The target is a LacI-family transcriptional regulator from Sphingomonadales.

Target sequence: MAVATGRAPGDLAAVSIDDFQAAYEMTRHLITLGHSRIGFVKGNPNQTASGKRFEGYLAALSEANLPVLDELIAQGYFTYRSGLDAAEQILSLLDPPTAIFASNDDMAAATVAIAHRSGLDVPGDLTVCGFDDTSLATTIWPELTTIRQPISAMSRAAVEVLVRLLKGRRGAEMASEHLVLAHKLVRRQSDAAPRMRPRLGVR

Starting minibinder sequence: SVTAEEVQANLEDFDEEYGDEVGDEFEDVDISNIEDMSLEELAEVLQELLGIVDEKAADGSFSDSLANAIRELIIMIYQFVMQQ

Folding the sequences together gives this model.
Amino acid sequence: MAVATGRAPGDLAAVSIDDFQAAYEMTRHLITLGHSRIGFVKGNPNQTASGKRFEGYLAALSEANLPVLDELIAQGYFTYRSGLDAAEQILSLLDPPTAIFASNDDMAAATVAIAHRSGLDVPGDLTVCGFDDTSLATTIWPELTTIRQPISAMSRAAVEVLVRLLKGRRGAEMASEHLVLAHKLVRRQSDAAPRMRPRLGVR
Amino acid sequence: SVTAEEVQANLEDFDEEYGDEVGDEFEDVDISNIEDMSLEELAEVLQELLGIVDEKAADGSFSDSLANAIRELIIMIYQFVMQQ
């Protein structure tokens, strides 16, 4: 006897950007600029977006035949403070990266702060990129290359679907859809090609 | 998929990071038993959270980081609810 009620895979009612694709595009941008040693600051492991962004970073490295180096990867938690710790870990290496992709703008801002404290020029000695395009991206110096995601529109869309569910059938149809909103890579002044030789501690 | 344990862990992380900044703005909002709330109750709570965060982000009372953290919680709770 067959059960009459099954659920198709992929009926999840998610509201997101394509976090994998966005992080892949950012990492590929850095590779195209000429970076091969690219640091990555992971976000909070309690959020699905953190894993998807990390997989995007890995996929871009793999496509370019670049090694995944554990020393270039640090755990953050989407907070400025966790970004300070992660950036210090990565930038303390004997052979530090020429670029760091932090999984959000708060951790990217922290990375810029650690770079400046260490006497590094951003972007001249170190490229730094973030994710979100918050007001931090235009209020820090240099202004931050990042991924714009429409978080406000996403939260509004989620509430709107839930309210429509209360009102009937159309809300139920929308709730079964995976809503993927657009992202955009926004270049500012925090990225550049790597220097041929680093200038550390000069003057 | 989003689990009740994942929602709880994110609420704890949020309170640790932003509890001082948010103060008692959400004192009247109770999502400690999200699994037991009706769809109508959840819709009202998420509408209220969205209204508060939009107002406080617009007038500068909340930092962009706090506002985005709340909006991400709204999306996560929505996802949890819709998967039930």

Structures and effects alike are computed rather than measured, with the effects judged from interface scores.

## Round 1: L50W

L50W leaves computed binding about the same, and the starting design remains the parent. L50, on binder helix 2, rests against target S155, R156 and V159. Tryptophan finds no stable contact and the binder docks differently, perhaps because the ring is too bulky for this site.

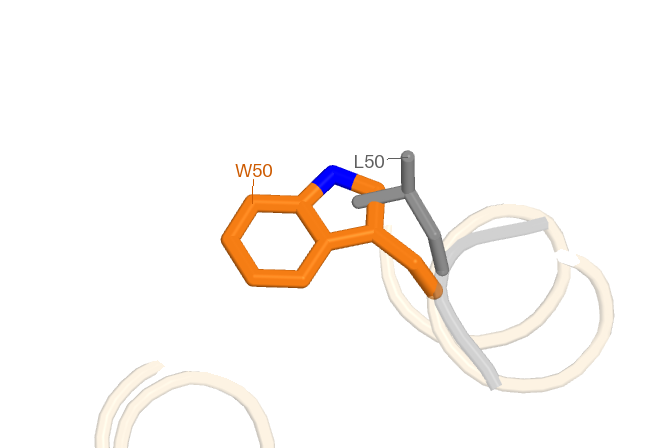
L50W, with the old binder overlaid on the new pose, the old side chain gray and the new orange; target residues, otherwise blue, are too distant to appear. Only one of the repeated predictions is pictured each time, with dashes for its possible hydrogen bonds; the text counts only contacts that most of the models share.

## Round 2: R71Y

R71Y scores level with the parent and is not kept. On binder helix 3, tyrosine covers target I151, S152 and S155 as arginine does. A backbone hydrogen bond to S155 appears while binder L50 loses contact with that serine, and the two changes may offset each other.

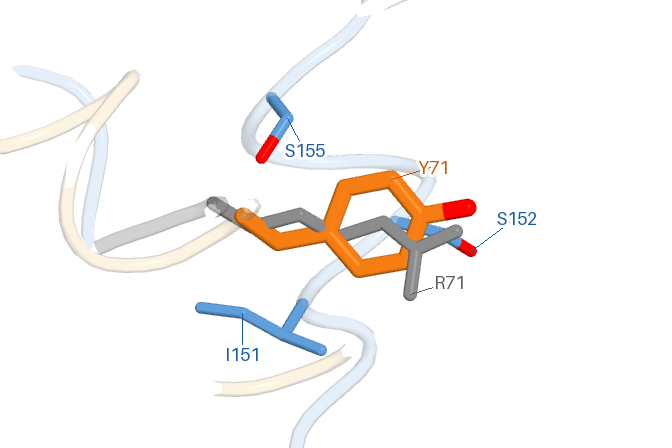
R71Y beside target I151, S152 and S155.

## Round 3: S65D

S65D makes no appreciable difference in silico, so the parent stands. The serine's hydrogen bond to target D106 disappears, and the binder adopts another pose in which aspartate has no lasting partner. Repulsion between the carboxylates may explain the move.

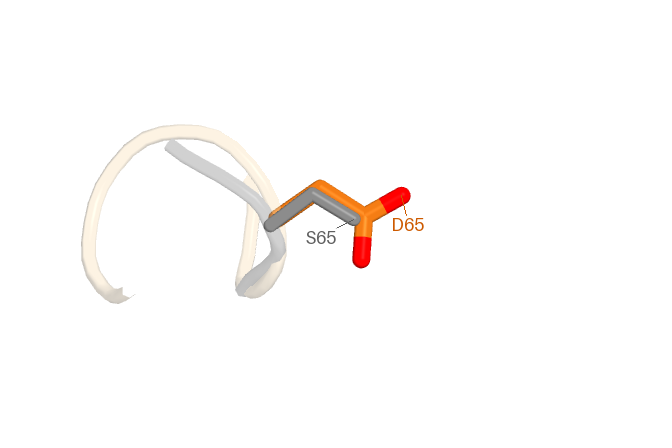
S65D, with the old binder overlaid on the new pose and no target residue in range.

## Round 4: D64N

D64N is inferior to the parent by the score. Binder D64 hydrogen-bonds to both the backbone and side chain of target S135, whereas asparagine holds neither bond and the pose shifts. The site probably favors a carboxylate, which offers a second acceptor where the amide has a donor.

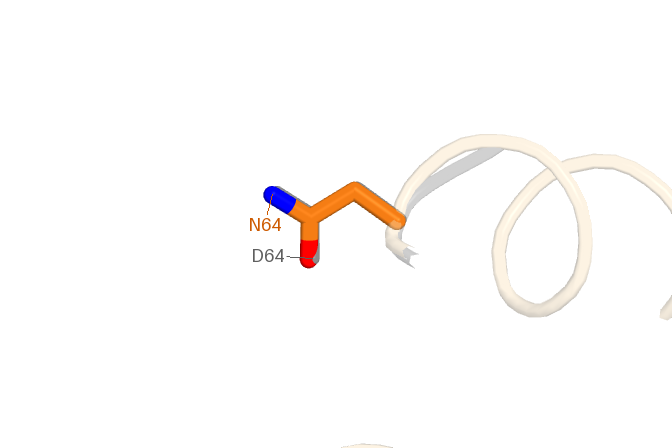
D64N, with the old binder overlaid on the new pose and no target residue near enough to draw.

## Round 5: E6K

With E6K, computed binding is essentially unchanged, and the mutation is dropped. E6, on binder helix 1, only grazes target N46 and Q47. Lysine makes no persistent contact, and the binder takes a different pose.

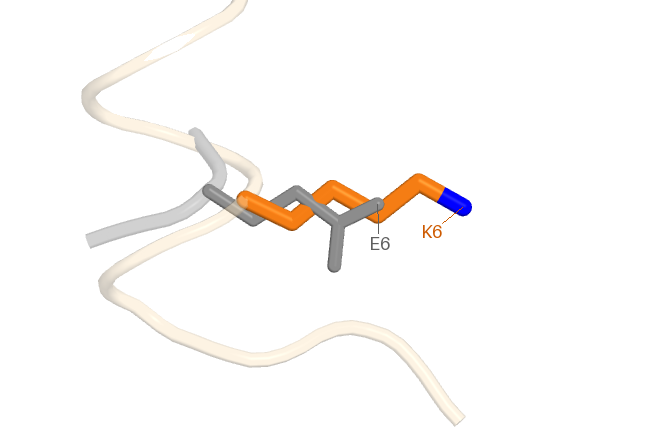
E6K, with the old binder overlaid on the new pose and no target residue nearby.

## Round 6: L50E

L50E outperforms the parent in silico and is carried forward. Glutamate preserves the leucine's packing against target S155, R156 and V159 and adds a hydrogen bond to S155, as does binder R71. Its methylene groups appear to stand in for leucine while its carboxylate suits the polar, basic surroundings.

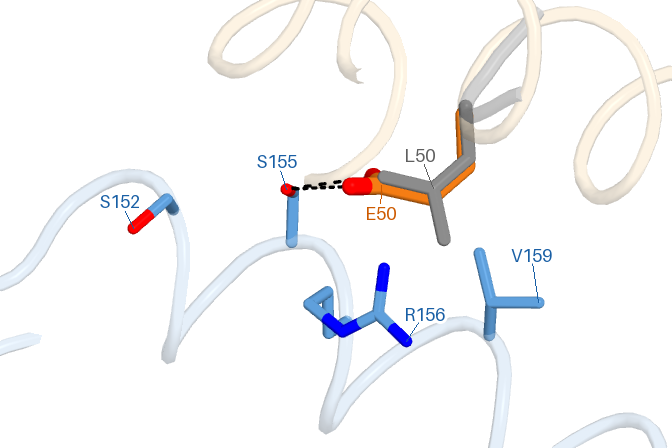
L50E among target S152, S155, R156 and V159.

## Round 7: N68D/R71E/I75H

Computed binding goes down sharply with N68D/R71E/I75H, which is discarded. In the parent, these helix 3 residues together cover target V15, I151, S152, M154 and S155. The mutant cannot be placed reliably, so its contacts are unknown. Added acid and lost hydrophobic packing are plausible causes, but no single mutation can be blamed.

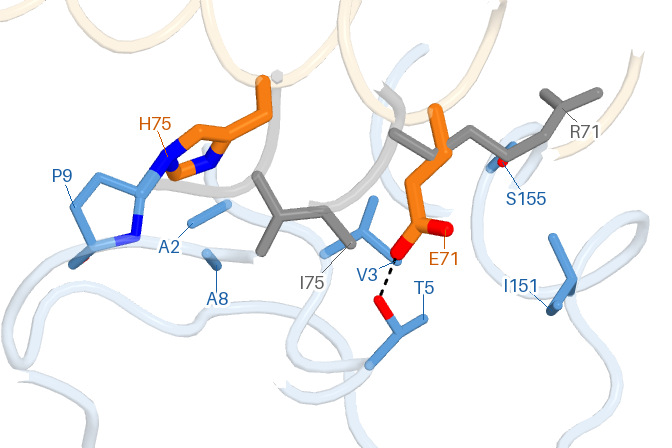
R71E and I75H with target A2, V3, T5, A8, P9, I151 and S155.

## Round 8: E40V

E40V is superior by the score and joins L50E in the parent. Glutamate lies against target L166, which valine only brushes. Elsewhere, binder N10 trades packing against target N46 for a hydrogen bond to target Q47. Removing a charge beside a leucine may help, although the local contacts do not explain the gain.

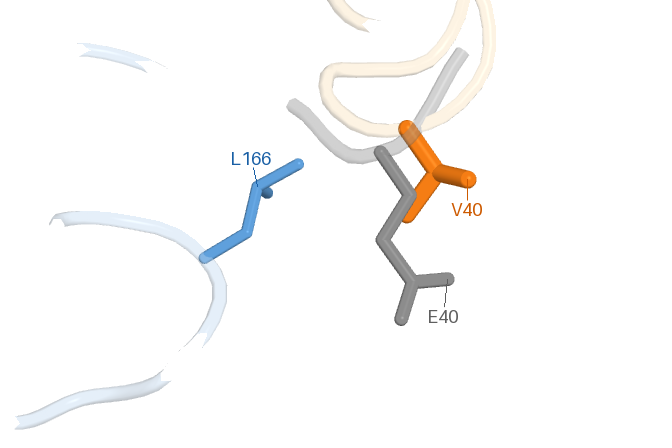
E40V next to target L166.

## Round 9: N10W/E50L/E72N

N10W/E50L/E72N underperforms the parent by a wide margin in silico. Tryptophan leans on target Q47 but gives up the hydrogen bonds to that residue and the N46 backbone. Leucine retains the packing at position 50, without the hydrogen bond to target S155 or the salt bridge that E50 makes with target R156 in this parent. Binder position 72 stays peripheral. The lost polar bonds are a likely cost, though their shares cannot be separated here.

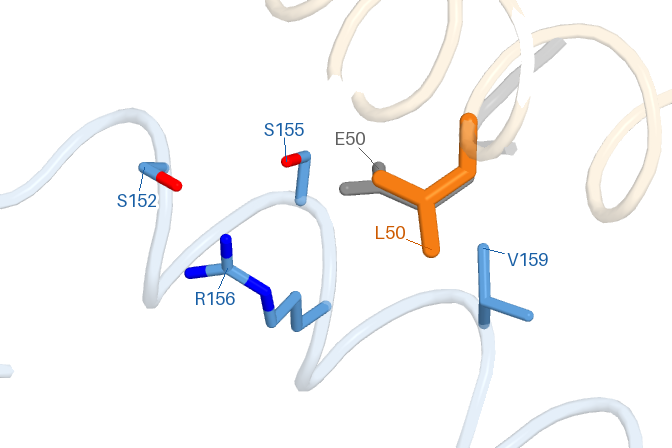
E50L with target S152, S155, R156 and V159.

## Round 10: L46Y

L46Y is far inferior by the score and is set aside. Binder L46 sits against target L162, while tyrosine meets V159 in a different pose. The larger, hydroxyl-bearing ring may not fit the original nonpolar contact.

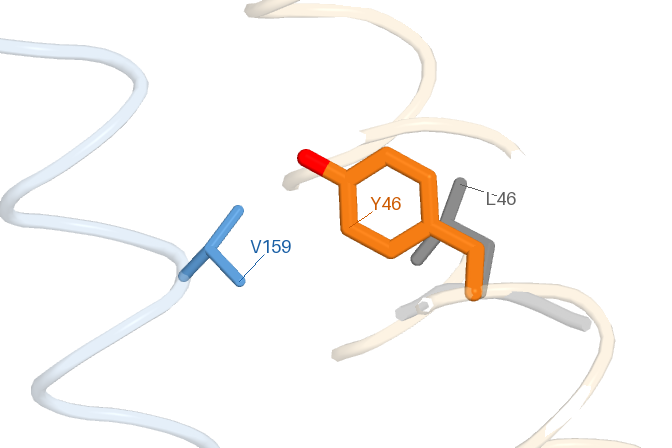
L46Y near target V159, with the old binder overlaid on the new pose.

## Round 11: D54E/E72N/Y78F

Computed binding goes up with D54E/E72N/Y78F, and all three mutations enter the parent. Binder E54 maintains the salt bridge to target R156, and N72 just reaches target I151. F78 occupies the tyrosine's patch of target A13, A14, V15, A158, V161 and L162. Binder Q83 gains contact with target L12, while binder E50 loses its bridge to R156 and binder R71 no longer sits near that like charge. Shedding a hydroxyl on a nonpolar patch could be favorable, but none of the three is tested alone.

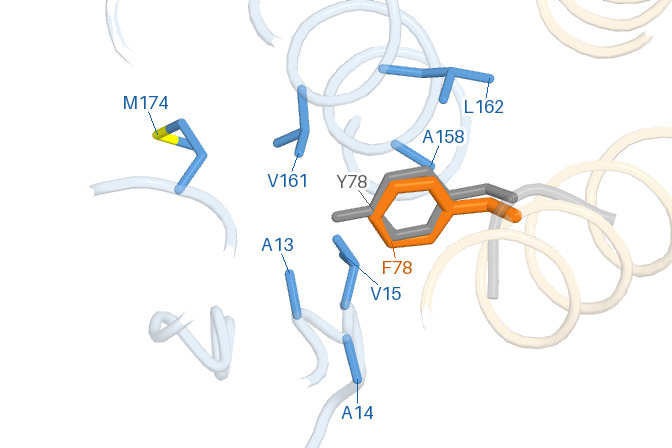
Y78F amid target A13, A14, V15, A158, V161, L162 and M174.

## Round 12: E50L

The reversion E50L underperforms in silico, so glutamate stays. Leucine still contacts target S155, R156 and V159, but its side chain cannot hydrogen-bond to S155. This mirrors round 6 and supports the inference that the polar group adds something beyond packing.

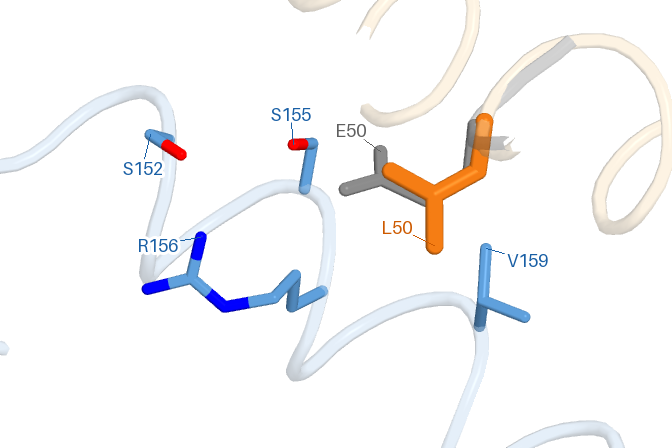
E50L against target S152, S155, R156 and V159.

## Round 13: Q84I

Q84I sends computed binding down steeply and is not retained. Neither residue at the binder's C-terminus engages the target consistently. Binder F78 loses contact with target L162, but the contacts leave the size of the drop unexplained.

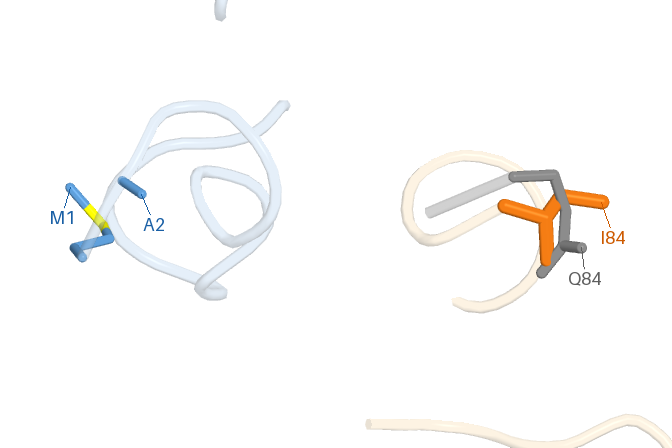
Q84I with target M1 and A2.

## Round 14: L39I

By the score, L39I is inferior to the parent. Leucine on binder helix 2 nestles against target L166, whereas isoleucine only skims L162 and L166. Since both are hydrophobic, the difference probably lies in shape, with isoleucine branching closer to the backbone.

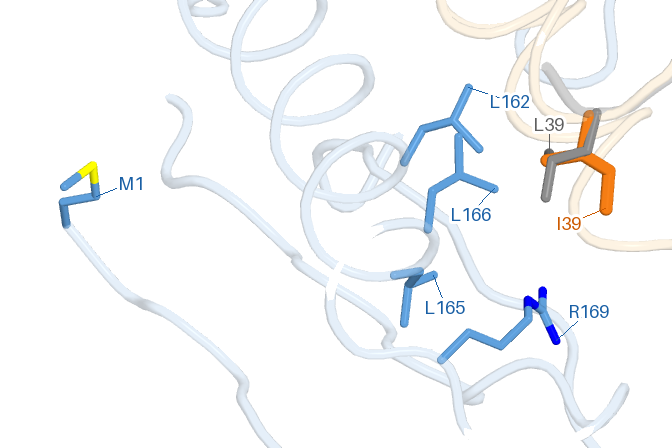
L39I with target M1, L162, L165, L166 and R169.

## Round 15: S65K

S65K greatly underperforms the parent in silico. Lysine loses the hydrogen bond to target D106 and forms no salt bridge in its place. Binder N10 and D13 also lose their bonds to target N44, N46 and Q47. Neither charged replacement keeps the D106 contact, suggesting that it suits a small neutral donor, although aspartate carries no penalty in round 3.

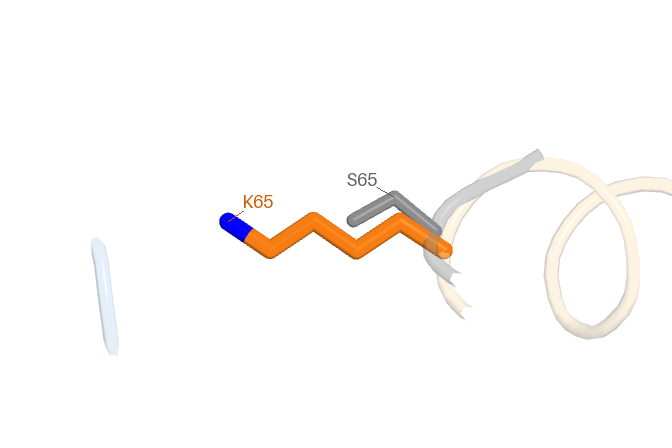
S65K, with the old binder overlaid on the new pose and no target residue in range.

## Round 16: L39I/E50W/Q84W

L39I/E50W/Q84W is markedly inferior by the score, leaving the parent in place. The binder docks differently: I39 leaves target L166 for a glancing contact with S155, and W50 keeps none of the glutamate's interactions. Binder W84 newly lies across target D132, T134, Q149 and I151, evidently without compensating. The disengaged W50 recalls round 1, though its effect is not isolated here.

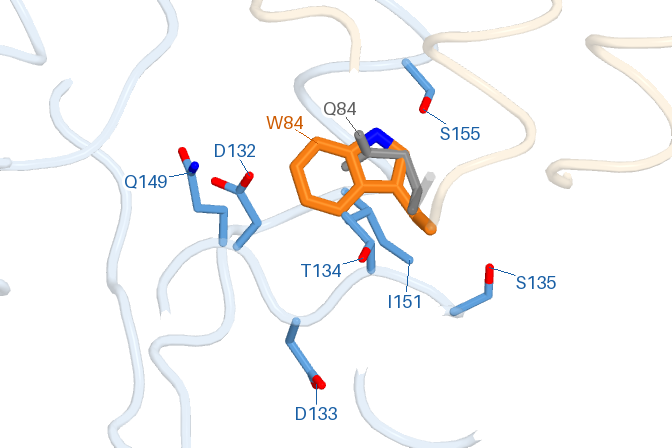
Q84W near target D132, T134, Q149, I151 and neighbors, with the old binder overlaid on the new pose.

## Round 17: N68Y/A69W/N72E

With N68Y/A69W/N72E, computed binding goes down heavily, and the set is rejected. Binder Y68 keeps the contact with target I151, adds packing against D132 and T134, and hydrogen-bonds to D132 and Q149. Binder position 69 remains unengaged, while E72 brings a like charge near target D132. Binder N10 and D13 again lose their hydrogen bonds, and these losses, with the repulsion, may outweigh the new contacts.

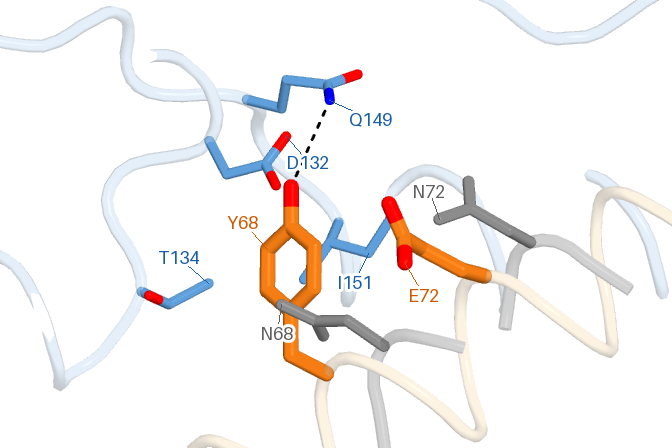
N68Y and N72E with target D132, T134, Q149 and I151.

## The final design and the target's preferences

The best design is that of round 11, which carries E40V/L50E/D54E/E72N/Y78F. It is far superior to the start by the score, and its interface is predicted with confidence.

Final sequence: SVTAEEVQANLEDFDEEYGDEVGDEFEDVDISNIEDMSLVELAEVLQELEGIVEEKAADGSFSDSLANAIRNLIIMIFQFVMQQ

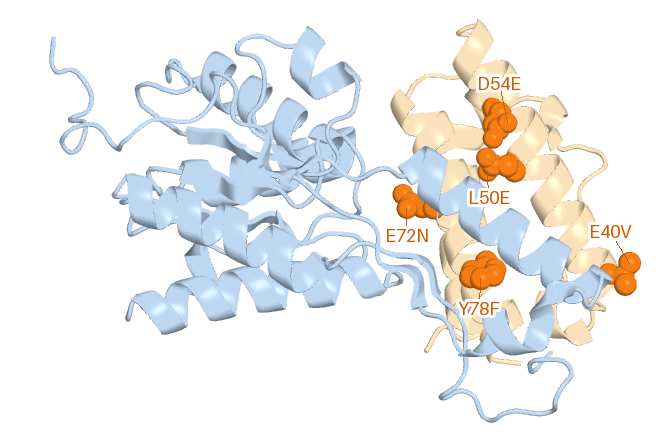
The final complex, with the target pale blue, the binder pale orange and the side chains that differ from the start as orange spheres.

The predictions favor a binder whose helices 2 and 3 cover the target helix spanning I151 to L166. Binder L39, A43 and L46 supply aliphatic packing against target L162 and L166, and valine is preferred to glutamate at binder position 40. Binder F78 presents an aromatic ring to the nonpolar patch around target V15 and A158, flanked by the binder's hydrophobic I75 and M82. At binder position 71, either arginine or tyrosine can cover target I151, S152 and S155.

The favored polar contacts come from glutamate at binder position 50 for target S155, an acid at 54 for R156, aspartate at 64 for S135 and serine at 65 for D106. Binder N10 and D13 hold the target loop from N44 to Q47 through hydrogen bonds.

The predictions argue against isoleucine at binder positions 39 and 84, tyrosine at 46, leucine at 50, asparagine at 64 and lysine at 65, and against the combination N68D/R71E/I75H. Large aromatic residues that gain new contacts bring no predicted benefit in designs that lose the established hydrogen bonds.